Biochemist: The target is a LysR substrate-binding domain-containing protein from Gammaproteobacteria: MSSIHPSRNELARKLEEVPLGLFAAPDYIERMGMPSSLAELKTHRCILFLIPSTGRALPWQLCEGGVDVDWMPEAALEVTDDPLGVVSLAESGLGICQAYDFIVAERIARGTLVEIMPETARAPARFFADLCPP

The starting minibinder is: MDEEVDELLEEAEDLLEKLKEIIKEEDDDDDDYGLYFFMFFLAYFIAKFKELRRAMSSGSSSSDDESELESLKDTLKSFAKILRRALQ

Computed backbone of the complex, before any changes:
Amino acid sequence: MSSIHPSRNELARKLEEVPLGLFAAPDYIERMGMPSSLAELKTHRCILFLIPSTGRALPWQLCEGGVDVDWMPEAALEVTDDPLGVVSLAESGLGICQAYDFIVAERIARGTLVEIMPETARAPARFFADLCPP
Amino acid sequence: MDEEVDELLEEAEDLLEKLKEIIKEEDDDDDDYGLYFFMFFLAYFIAKFKELRRAMSSGSSSSDDESELESLKDTLKSFAKILRRALQ
């Protein structure tokens, strides 16, 4: 008998603690402005990943005033089959994406992406801090 | 070097299969968005890593392929570290 896995819900909660952020190219921010609230974010070009099996867009996992929010823009660029595609489009200046900090770290270091609205991130970096390159 | 890379890929694939198994076990809804996002990124990076390794084995690689492979390796290490902790 193998060891018991965490339940699906337990695993989901743990993975929600992996740092996610919102990112855009500096050129996009220069043209469109830096959003400073979820209301302003609705006026921006949001790039969403569509789940292949259901065709539904993944909401952005954000935090507002200490409360977790699954946030969905009204209008978006949608990407299928390629979850890194949201990052590539954001890097090209087409909009804002949500991605894991560790996946975009090199792009942040090069300056081709900048983090926006860091106060909306759910996960404190401490739980997975050792995932960030020094 | 090649042995370390092969072991990492095998571990990453094993972890992906465990994640898929857990996702399948119950009637489900859309509230597990973090599971799906993480799973699709992991699967994507595994596939990308394999694709780049195959291209480099054939001798048709570009000048940046070694740097890209190292970056993908670091990314897969991060996925494995996260999942080992989460599956505990």
């Amino acid at each position: 008998m193998s060891s018991i896995h965490p339940s699906r819900n337990e695993l989901a909660r743990k993975l929600e603690e992996v740092p996610l952020g919102l990112f855009a190219a500096p050129d996009y921010i220069e043209r469109m402005g830096m959003p400073s609230s979820l209301a302003e974010l609705k006026t921006h070009r949001c790039i969403l990943f569509l789940i292949p099996s259901t065709g539904r867009a993944l909401p952005w996992q954000l935090c507002e005033g200490g409360v977790d929010v699954d946030w969905m823009p009204e209008a978006a660029l949608e990407v299928t089959d390629d979850p890194l595609g949201v990052v590539s489009l954001a890097e090209s200046g087409l909009g804002i994406c949500q991605a894991y900090d560790f996946i975009v770290a090199e792009r942040i270091a090069r300056g081709t992406l900048v983090e926006i609205m860091p106060e909306t991130a759910r996960a404190p970096a401490r739980f997975f801090a050792d995932l960030c390159p020094p | 070097m090649d042995e370390e890379v092969d072991e990492l890929l095998e571990e990453a694939e094993d972890l992906l299969e465990k994640l898929k198994e857990i996702i399948k076990e119950e009637d489900d809804d859309d509230d597990d968005y973090g599971l799906y996002f993480f799973m699709f990124f992991l699967a994507y990076f595994i596939a990308k890593f394999k694709e780049l390794r195959r291209a480099m084995s054939s001798g048709s690689s570009s000048s940046d392929d070694e740097s890209e492979l190292e970056s993908l390796k670091d990314t897969l290490k991060s996925f494995a570290k996260i999942l080992r902790r989460a599956l505990q």

Structural biologist: All structures and binding outcomes here are computational predictions, not measurements.

Biochemist: The first trial changes the binder's glutamate 21 to leucine and glutamate 25 to arginine. What happens?

Structural biologist: It ranks about level with the start, which stays. Both sit in helix 1: position 21 has no steady contact either way, and 25 only grazes the target.

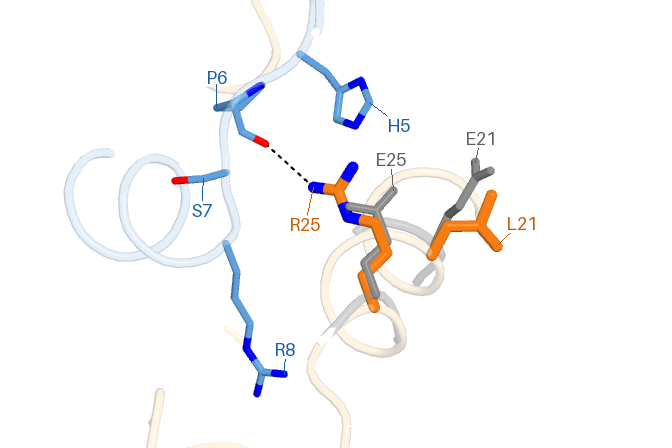
Glutamate 21 to leucine and glutamate 25 to arginine, with target His5 to Arg8 (old side chains gray, new orange, target blue). In every panel, a dashed line is a polar contact in that particular model; the text follows the consensus of the predictions, so the two can differ.

Biochemist: What about glutamate 25 to lysine, leucine 35 to methionine, tyrosine 44 to phenylalanine and isoleucine 82 to glutamate?

Structural biologist: That ranks far lower, with no reliable pose. Ile82, in helix 3, originally rests against the target's Val18, Phe102, Phe128 and Leu131. Burying a charge there is probably costly, though four substitutions share the blame.

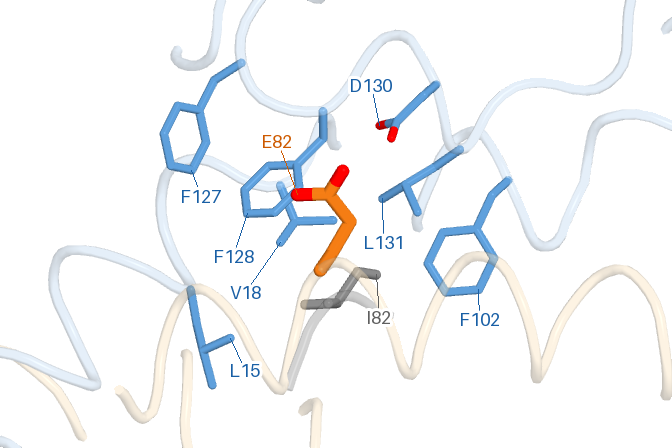
Isoleucine 82 to glutamate, overlaid on the earlier pose, with target Val18, Phe102, Phe128 and Leu131.

Biochemist: Leucine 35 to tryptophan and phenylalanine 38 to threonine?

Structural biologist: Again far lower, without a dependable pose. In helix 2, Leu35 normally meets the target's Arg8, Leu11 and Ala12, and Phe38 its Leu15 and Tyr100. Tryptophan may crowd one site while threonine underfills the other.

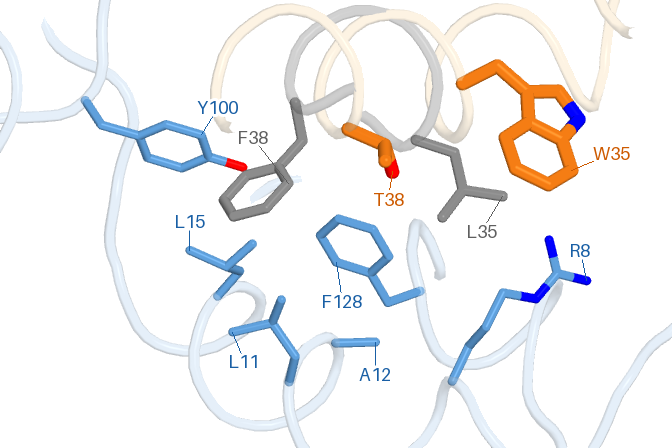
Leucine 35 to tryptophan and phenylalanine 38 to threonine, with target Leu11, Leu15 and Tyr100.

Biochemist: Leucine 19 to histidine, aspartate 30 to glutamate, phenylalanine 38 to proline and tyrosine 44 to methionine?

Structural biologist: The variant ranks lower. His19 and Met44 find new partners, but loop position 30 loses its salt bridge to the target's Arg56, and Pro38 loses the target's Tyr100. Proline may also distort helix 2.

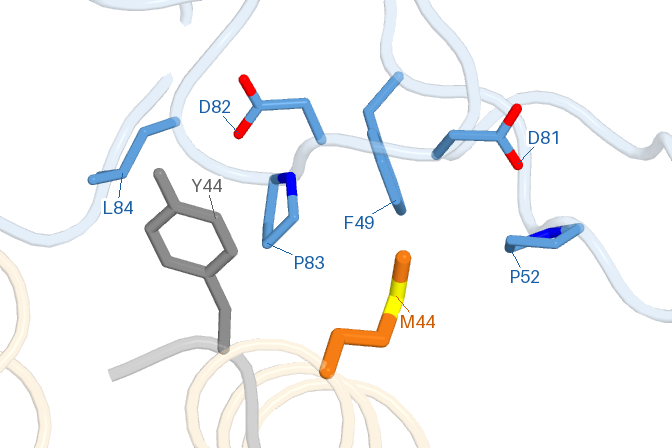
Tyrosine 44 to methionine, with target Phe49, Pro52, Asp81 and Pro83.

Biochemist: Isoleucine 82 to valine with alanine 86 to serine?

Structural biologist: This pair ranks lower too. Of isoleucine's four target partners, the shorter valine keeps only Val18, and Ser86 lacks alanine's backbone hydrogen bond to the target's Lys14. Either could loosen helix 3.

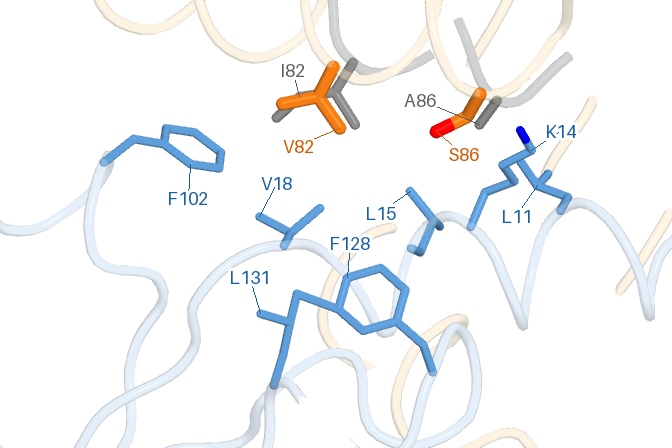
Isoleucine 82 to valine and alanine 86 to serine, with target Lys14, Val18 and Phe102.

Biochemist: Aspartate 28 to asparagine and isoleucine 82 to phenylalanine?

Structural biologist: They rank far lower. The pose shifts, neutral Asn28 loses the loop's salt bridge from that position to the target's Arg8, and Phe82 retains only the target's Val18. A hydrophobic side chain apparently needs the proper shape here as well.

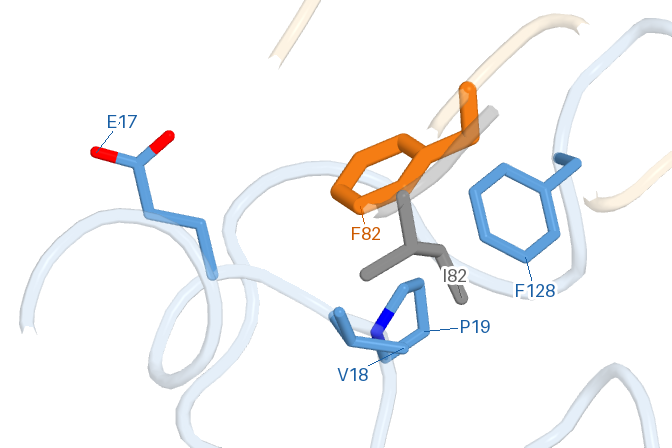
Isoleucine 82 to phenylalanine, with the old binder overlaid on the new pose, near target Val18 and Phe128.

Biochemist: Glycine 34 to alanine and serine 78 to isoleucine?

Structural biologist: This ranks higher and becomes the best design so far. Glycine barely reached the target, whereas Ala34 nestles against its Leu15 and Glu16; alanine also favors helices. Ile78 meets the target's Phe102 as serine did, but offers more nonpolar surface. Either or both may help.

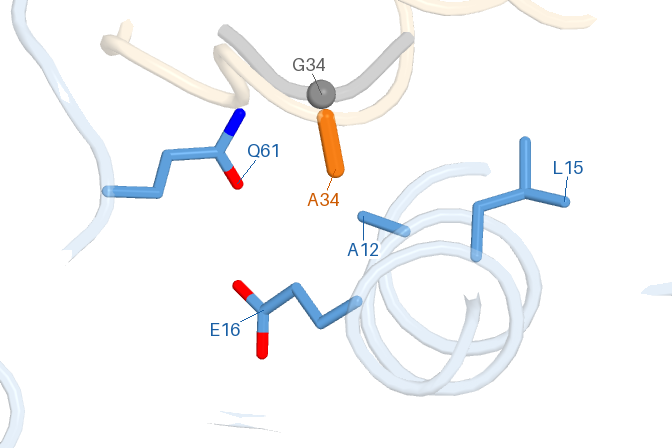
Glycine 34 to alanine, with target Leu15 and Glu16.

Biochemist: On that design, leucine 19 to asparagine, isoleucine 22 to methionine, phenylalanine 37 to glutamate and phenylalanine 41 to histidine?

Structural biologist: The ranking is lower. Met22 loses the target's His5 and Leu11, Glu37 its Leu20 and Gln98, and His41 its Leu84. Polar groups probably suit this largely hydrophobic face of helix 2 poorly.

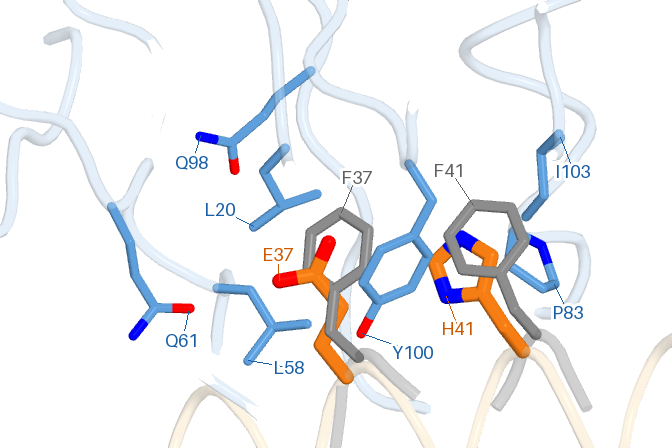
Phenylalanine 37 to glutamate and phenylalanine 41 to histidine, with target Leu20, Leu58, Pro83 and Tyr100.

Biochemist: Methionine 1 to serine, aspartate 27 to proline, tyrosine 36 to isoleucine and methionine 56 to isoleucine?

Structural biologist: These rank higher, and all four carry forward in the best design so far. Tyr36 only brushed the target's Arg8 and Leu58, while Ile36 packs against its Ile51. Ala34 also gains a backbone hydrogen bond to the target's Tyr100. Pro27 hardly touches, and positions 1 and 56 have no steady contact, so Ile36 is a plausible but unisolated contributor.

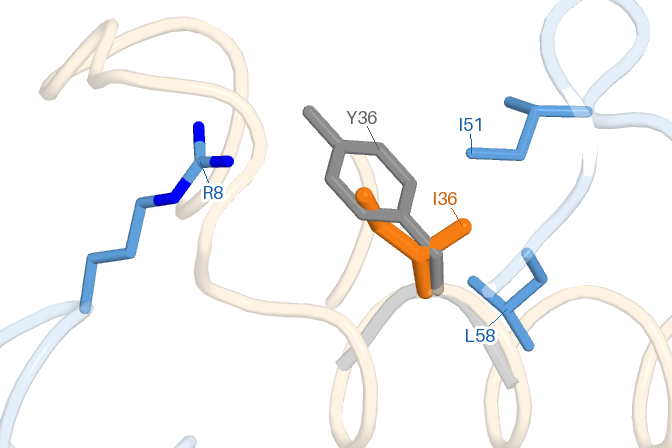
Tyrosine 36 to isoleucine, with target Arg8, Ile51 and Leu58.

Biochemist: Aspartate 31 to threonine and aspartate 32 to glutamate?

Structural biologist: Those loop substitutions rank far lower. Position 31 has no steady contact, but Asp32 formed a salt bridge with the target's Arg8. Glu32 pairs with its Arg56 instead, in a different pose, so length may matter as well as charge.

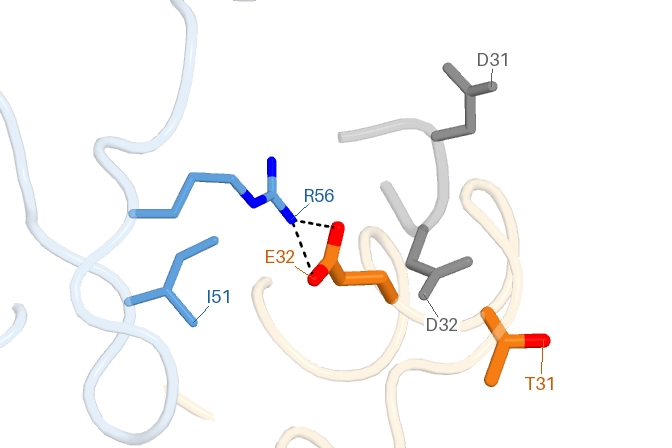
Aspartate 31 to threonine and aspartate 32 to glutamate, with the old binder overlaid on the new pose, near target Ile51 and Arg56.

Biochemist: Glutamate 25 to serine, alanine 34 to lysine, phenylalanine 37 to tyrosine and alanine 86 to valine?

Structural biologist: The result ranks far lower. Lys34 loses the target's Leu15 and Tyr100 and approaches its Arg122, a likely repulsion. Tyr37 gains a hydrogen bond to the backbone of the target's Gln98 but loses its Phe49, and Val86 gives up the hydrogen bond to its Lys14.

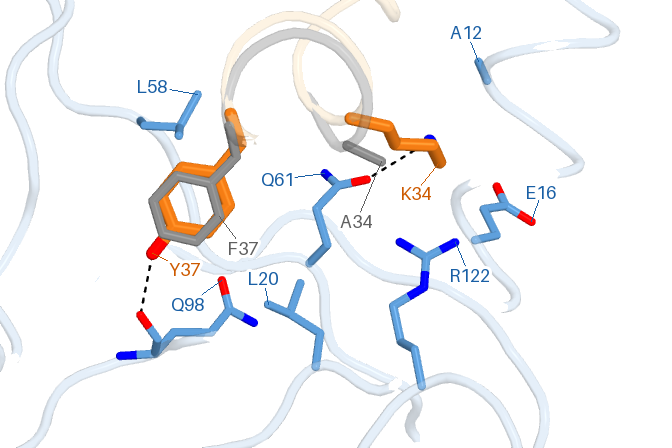
Alanine 34 to lysine and phenylalanine 37 to tyrosine, with target Glu16, Gln98 and Arg122.

Biochemist: Isoleucine 78 to phenylalanine, arginine 85 to glutamine, alanine 86 to serine and leucine 87 to phenylalanine?

Structural biologist: This set also ranks far lower. The pose shifts and helix 3 sheds several anchors: Phe78 trades the target's Phe102 for Leu131, uncharged Gln85 loses the salt bridge to its Asp130, Ser86 leaves its Lys14, and Phe87 leaves its Pro6 and Leu11.

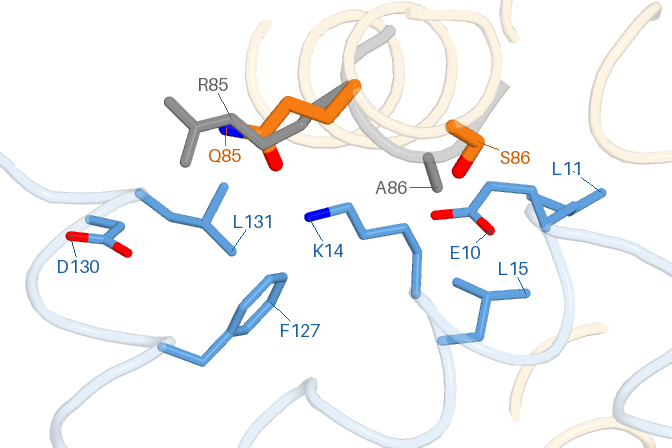
Arginine 85 to glutamine and alanine 86 to serine, with target Leu11, Lys14 and Asp130.

Biochemist: Aspartate 32 to glutamate, this time with phenylalanine 37 to asparagine?

Structural biologist: It ranks far lower, and no credible pose emerges. Small, polar asparagine probably cannot replace a ring that spans the target's Leu20, Phe49, Leu58, Gln98 and Tyr100, though Glu32 is again suspect.

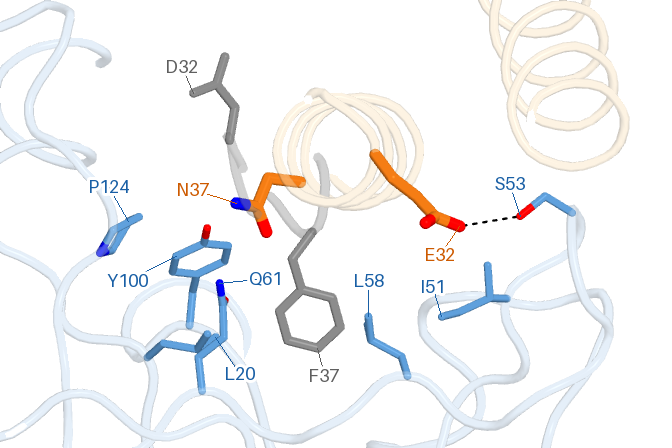
Aspartate 32 to glutamate and phenylalanine 37 to asparagine, with target Leu20, Leu58 and Tyr100.

Biochemist: Alanine 34 to isoleucine, phenylalanine 38 to histidine, phenylalanine 40 to serine and glutamine 88 to methionine?

Structural biologist: Together they rank far lower. Ile34 touches the target's Ala12 instead of its Leu15, Glu16 and Tyr100, suggesting limited room. His38 and Ser40 keep their partners but offer less nonpolar surface, and terminal Met88 loses a backbone hydrogen bond to the target's Lys14.

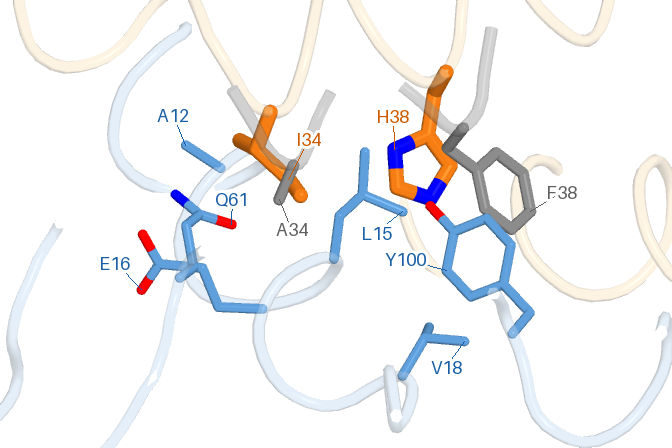
Alanine 34 to isoleucine and phenylalanine 38 to histidine, with target Ala12, Leu15 and Tyr100.

Biochemist: Isoleucine 22 to tyrosine and isoleucine 23 to tryptophan?

Structural biologist: That ranks lower, in a different pose. Tyr22 hydrogen-bonds to the target's Arg8 but loses the packing against its His5 and Leu11, while Trp23 moves from its Arg8 to Ile51 and Pro52. The rings may be too bulky for the original arrangement.

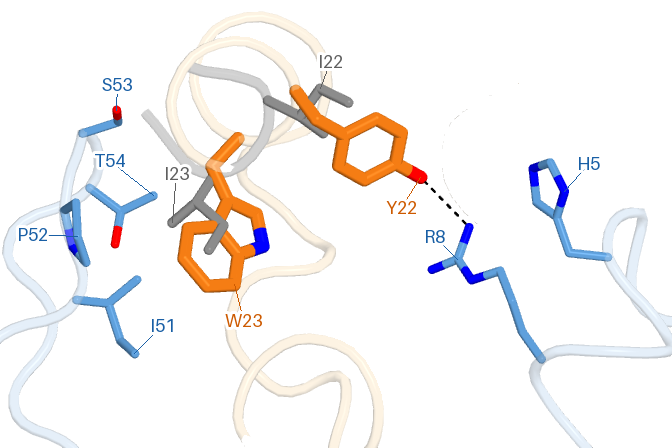
Isoleucine 22 to tyrosine and isoleucine 23 to tryptophan, with the old binder overlaid on the new pose, near target Arg8, Ile51 and Pro52.

Biochemist: Isoleucine 23 to leucine and isoleucine 78 to valine?

Structural biologist: The ranking hardly moves, so neither is kept. Leu23 preserves the backbone hydrogen bond to the target's Arg8, and Val78 still meets its Phe102.

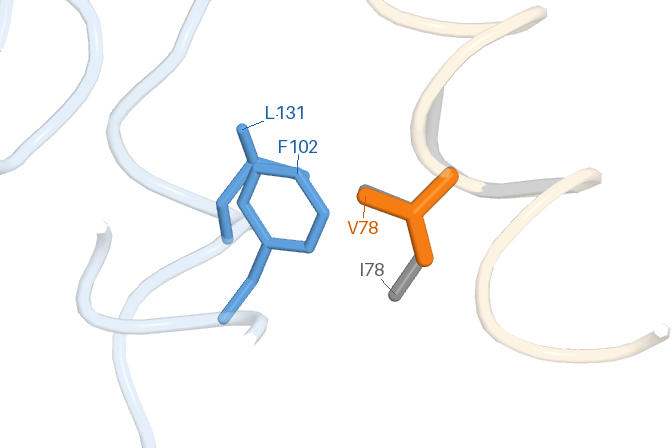
Isoleucine 78 to valine, with target Phe102 and Leu131.

Biochemist: Isoleucine 23 to threonine and phenylalanine 41 to leucine?

Structural biologist: It ranks about the same and is not adopted. Thr23 keeps that bond, which needs no particular side chain. Leu41 reaches the same target residues, Pro83, Leu84, Tyr100 and Ile103, so aromaticity seems dispensable there.

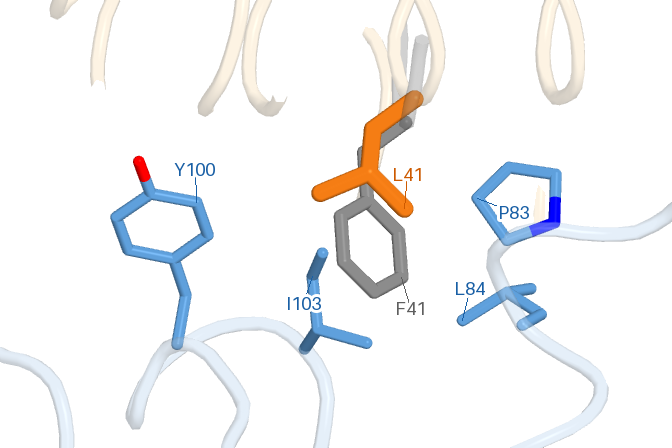
Phenylalanine 41 to leucine, with target Pro83, Leu84, Tyr100 and Ile103.

Biochemist: Isoleucine 36 to valine and phenylalanine 40 to tyrosine?

Structural biologist: They rank roughly even, leaving the best design so far unchanged. Val36 still touches the target's Ile51, and Tyr40 its Phe49 and Pro52, consistent with their similar shapes.

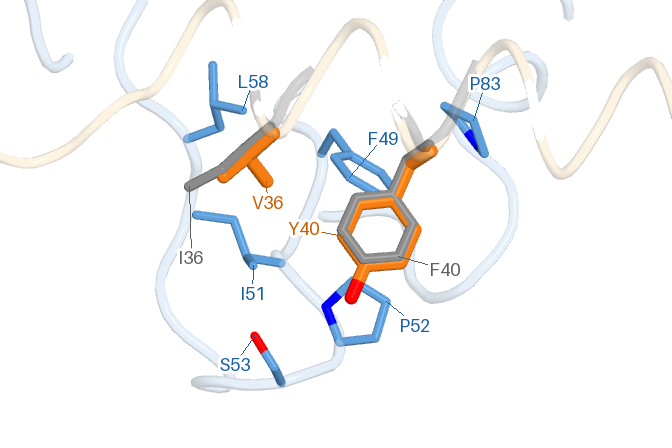
Isoleucine 36 to valine and phenylalanine 40 to tyrosine, with target Phe49, Ile51 and Pro52.

Biochemist: Which design is best overall?

Structural biologist: The one carrying Ser1, Pro27, Ala34, Ile36, Ile56 and Ile78, which ranks far higher than the start and has a confidently predicted interface: SDEEVDELLEEAEDLLEKLKEIIKEEPDDDDDYALIFFMFFLAYFIAKFKELRRAISSGSSSSDDESELESLKDTLKIFAKILRRALQ

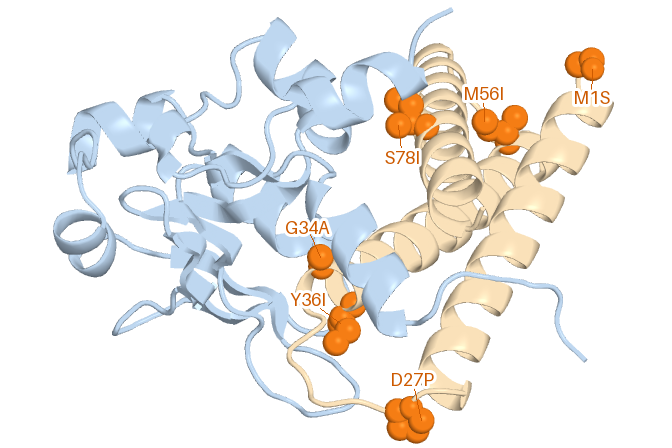
The final complex, target pale blue and binder pale orange, with side chains that differ from the start as orange spheres.

Biochemist: What does this target want from a binder?

Structural biologist: The predictions favor a hydrophobic helix 2, with Phe37 and Phe38 against the target's Tyr100, Leu35 by its Leu11, small alanine at 34, isoleucine or valine at 36, an aromatic at 40, and phenylalanine or leucine at 41. Tyr44 and Phe45 cover the target's Leu84. In helix 3, they favor isoleucine or valine at 78, Phe79 and Ile82 around the target's Phe102, with Ala86 by its Lys14 and Leu87 by its Leu11.

At the edges, Ile22 and Asp32 meet the target's Arg8, and Arg85 pairs with its Asp130. Although combined substitutions blur individual effects, the predictions argue against polar replacements in the hydrophobic center, bulk at 22, 23 or 34, reshaping Ile82, and disturbing those salt bridges.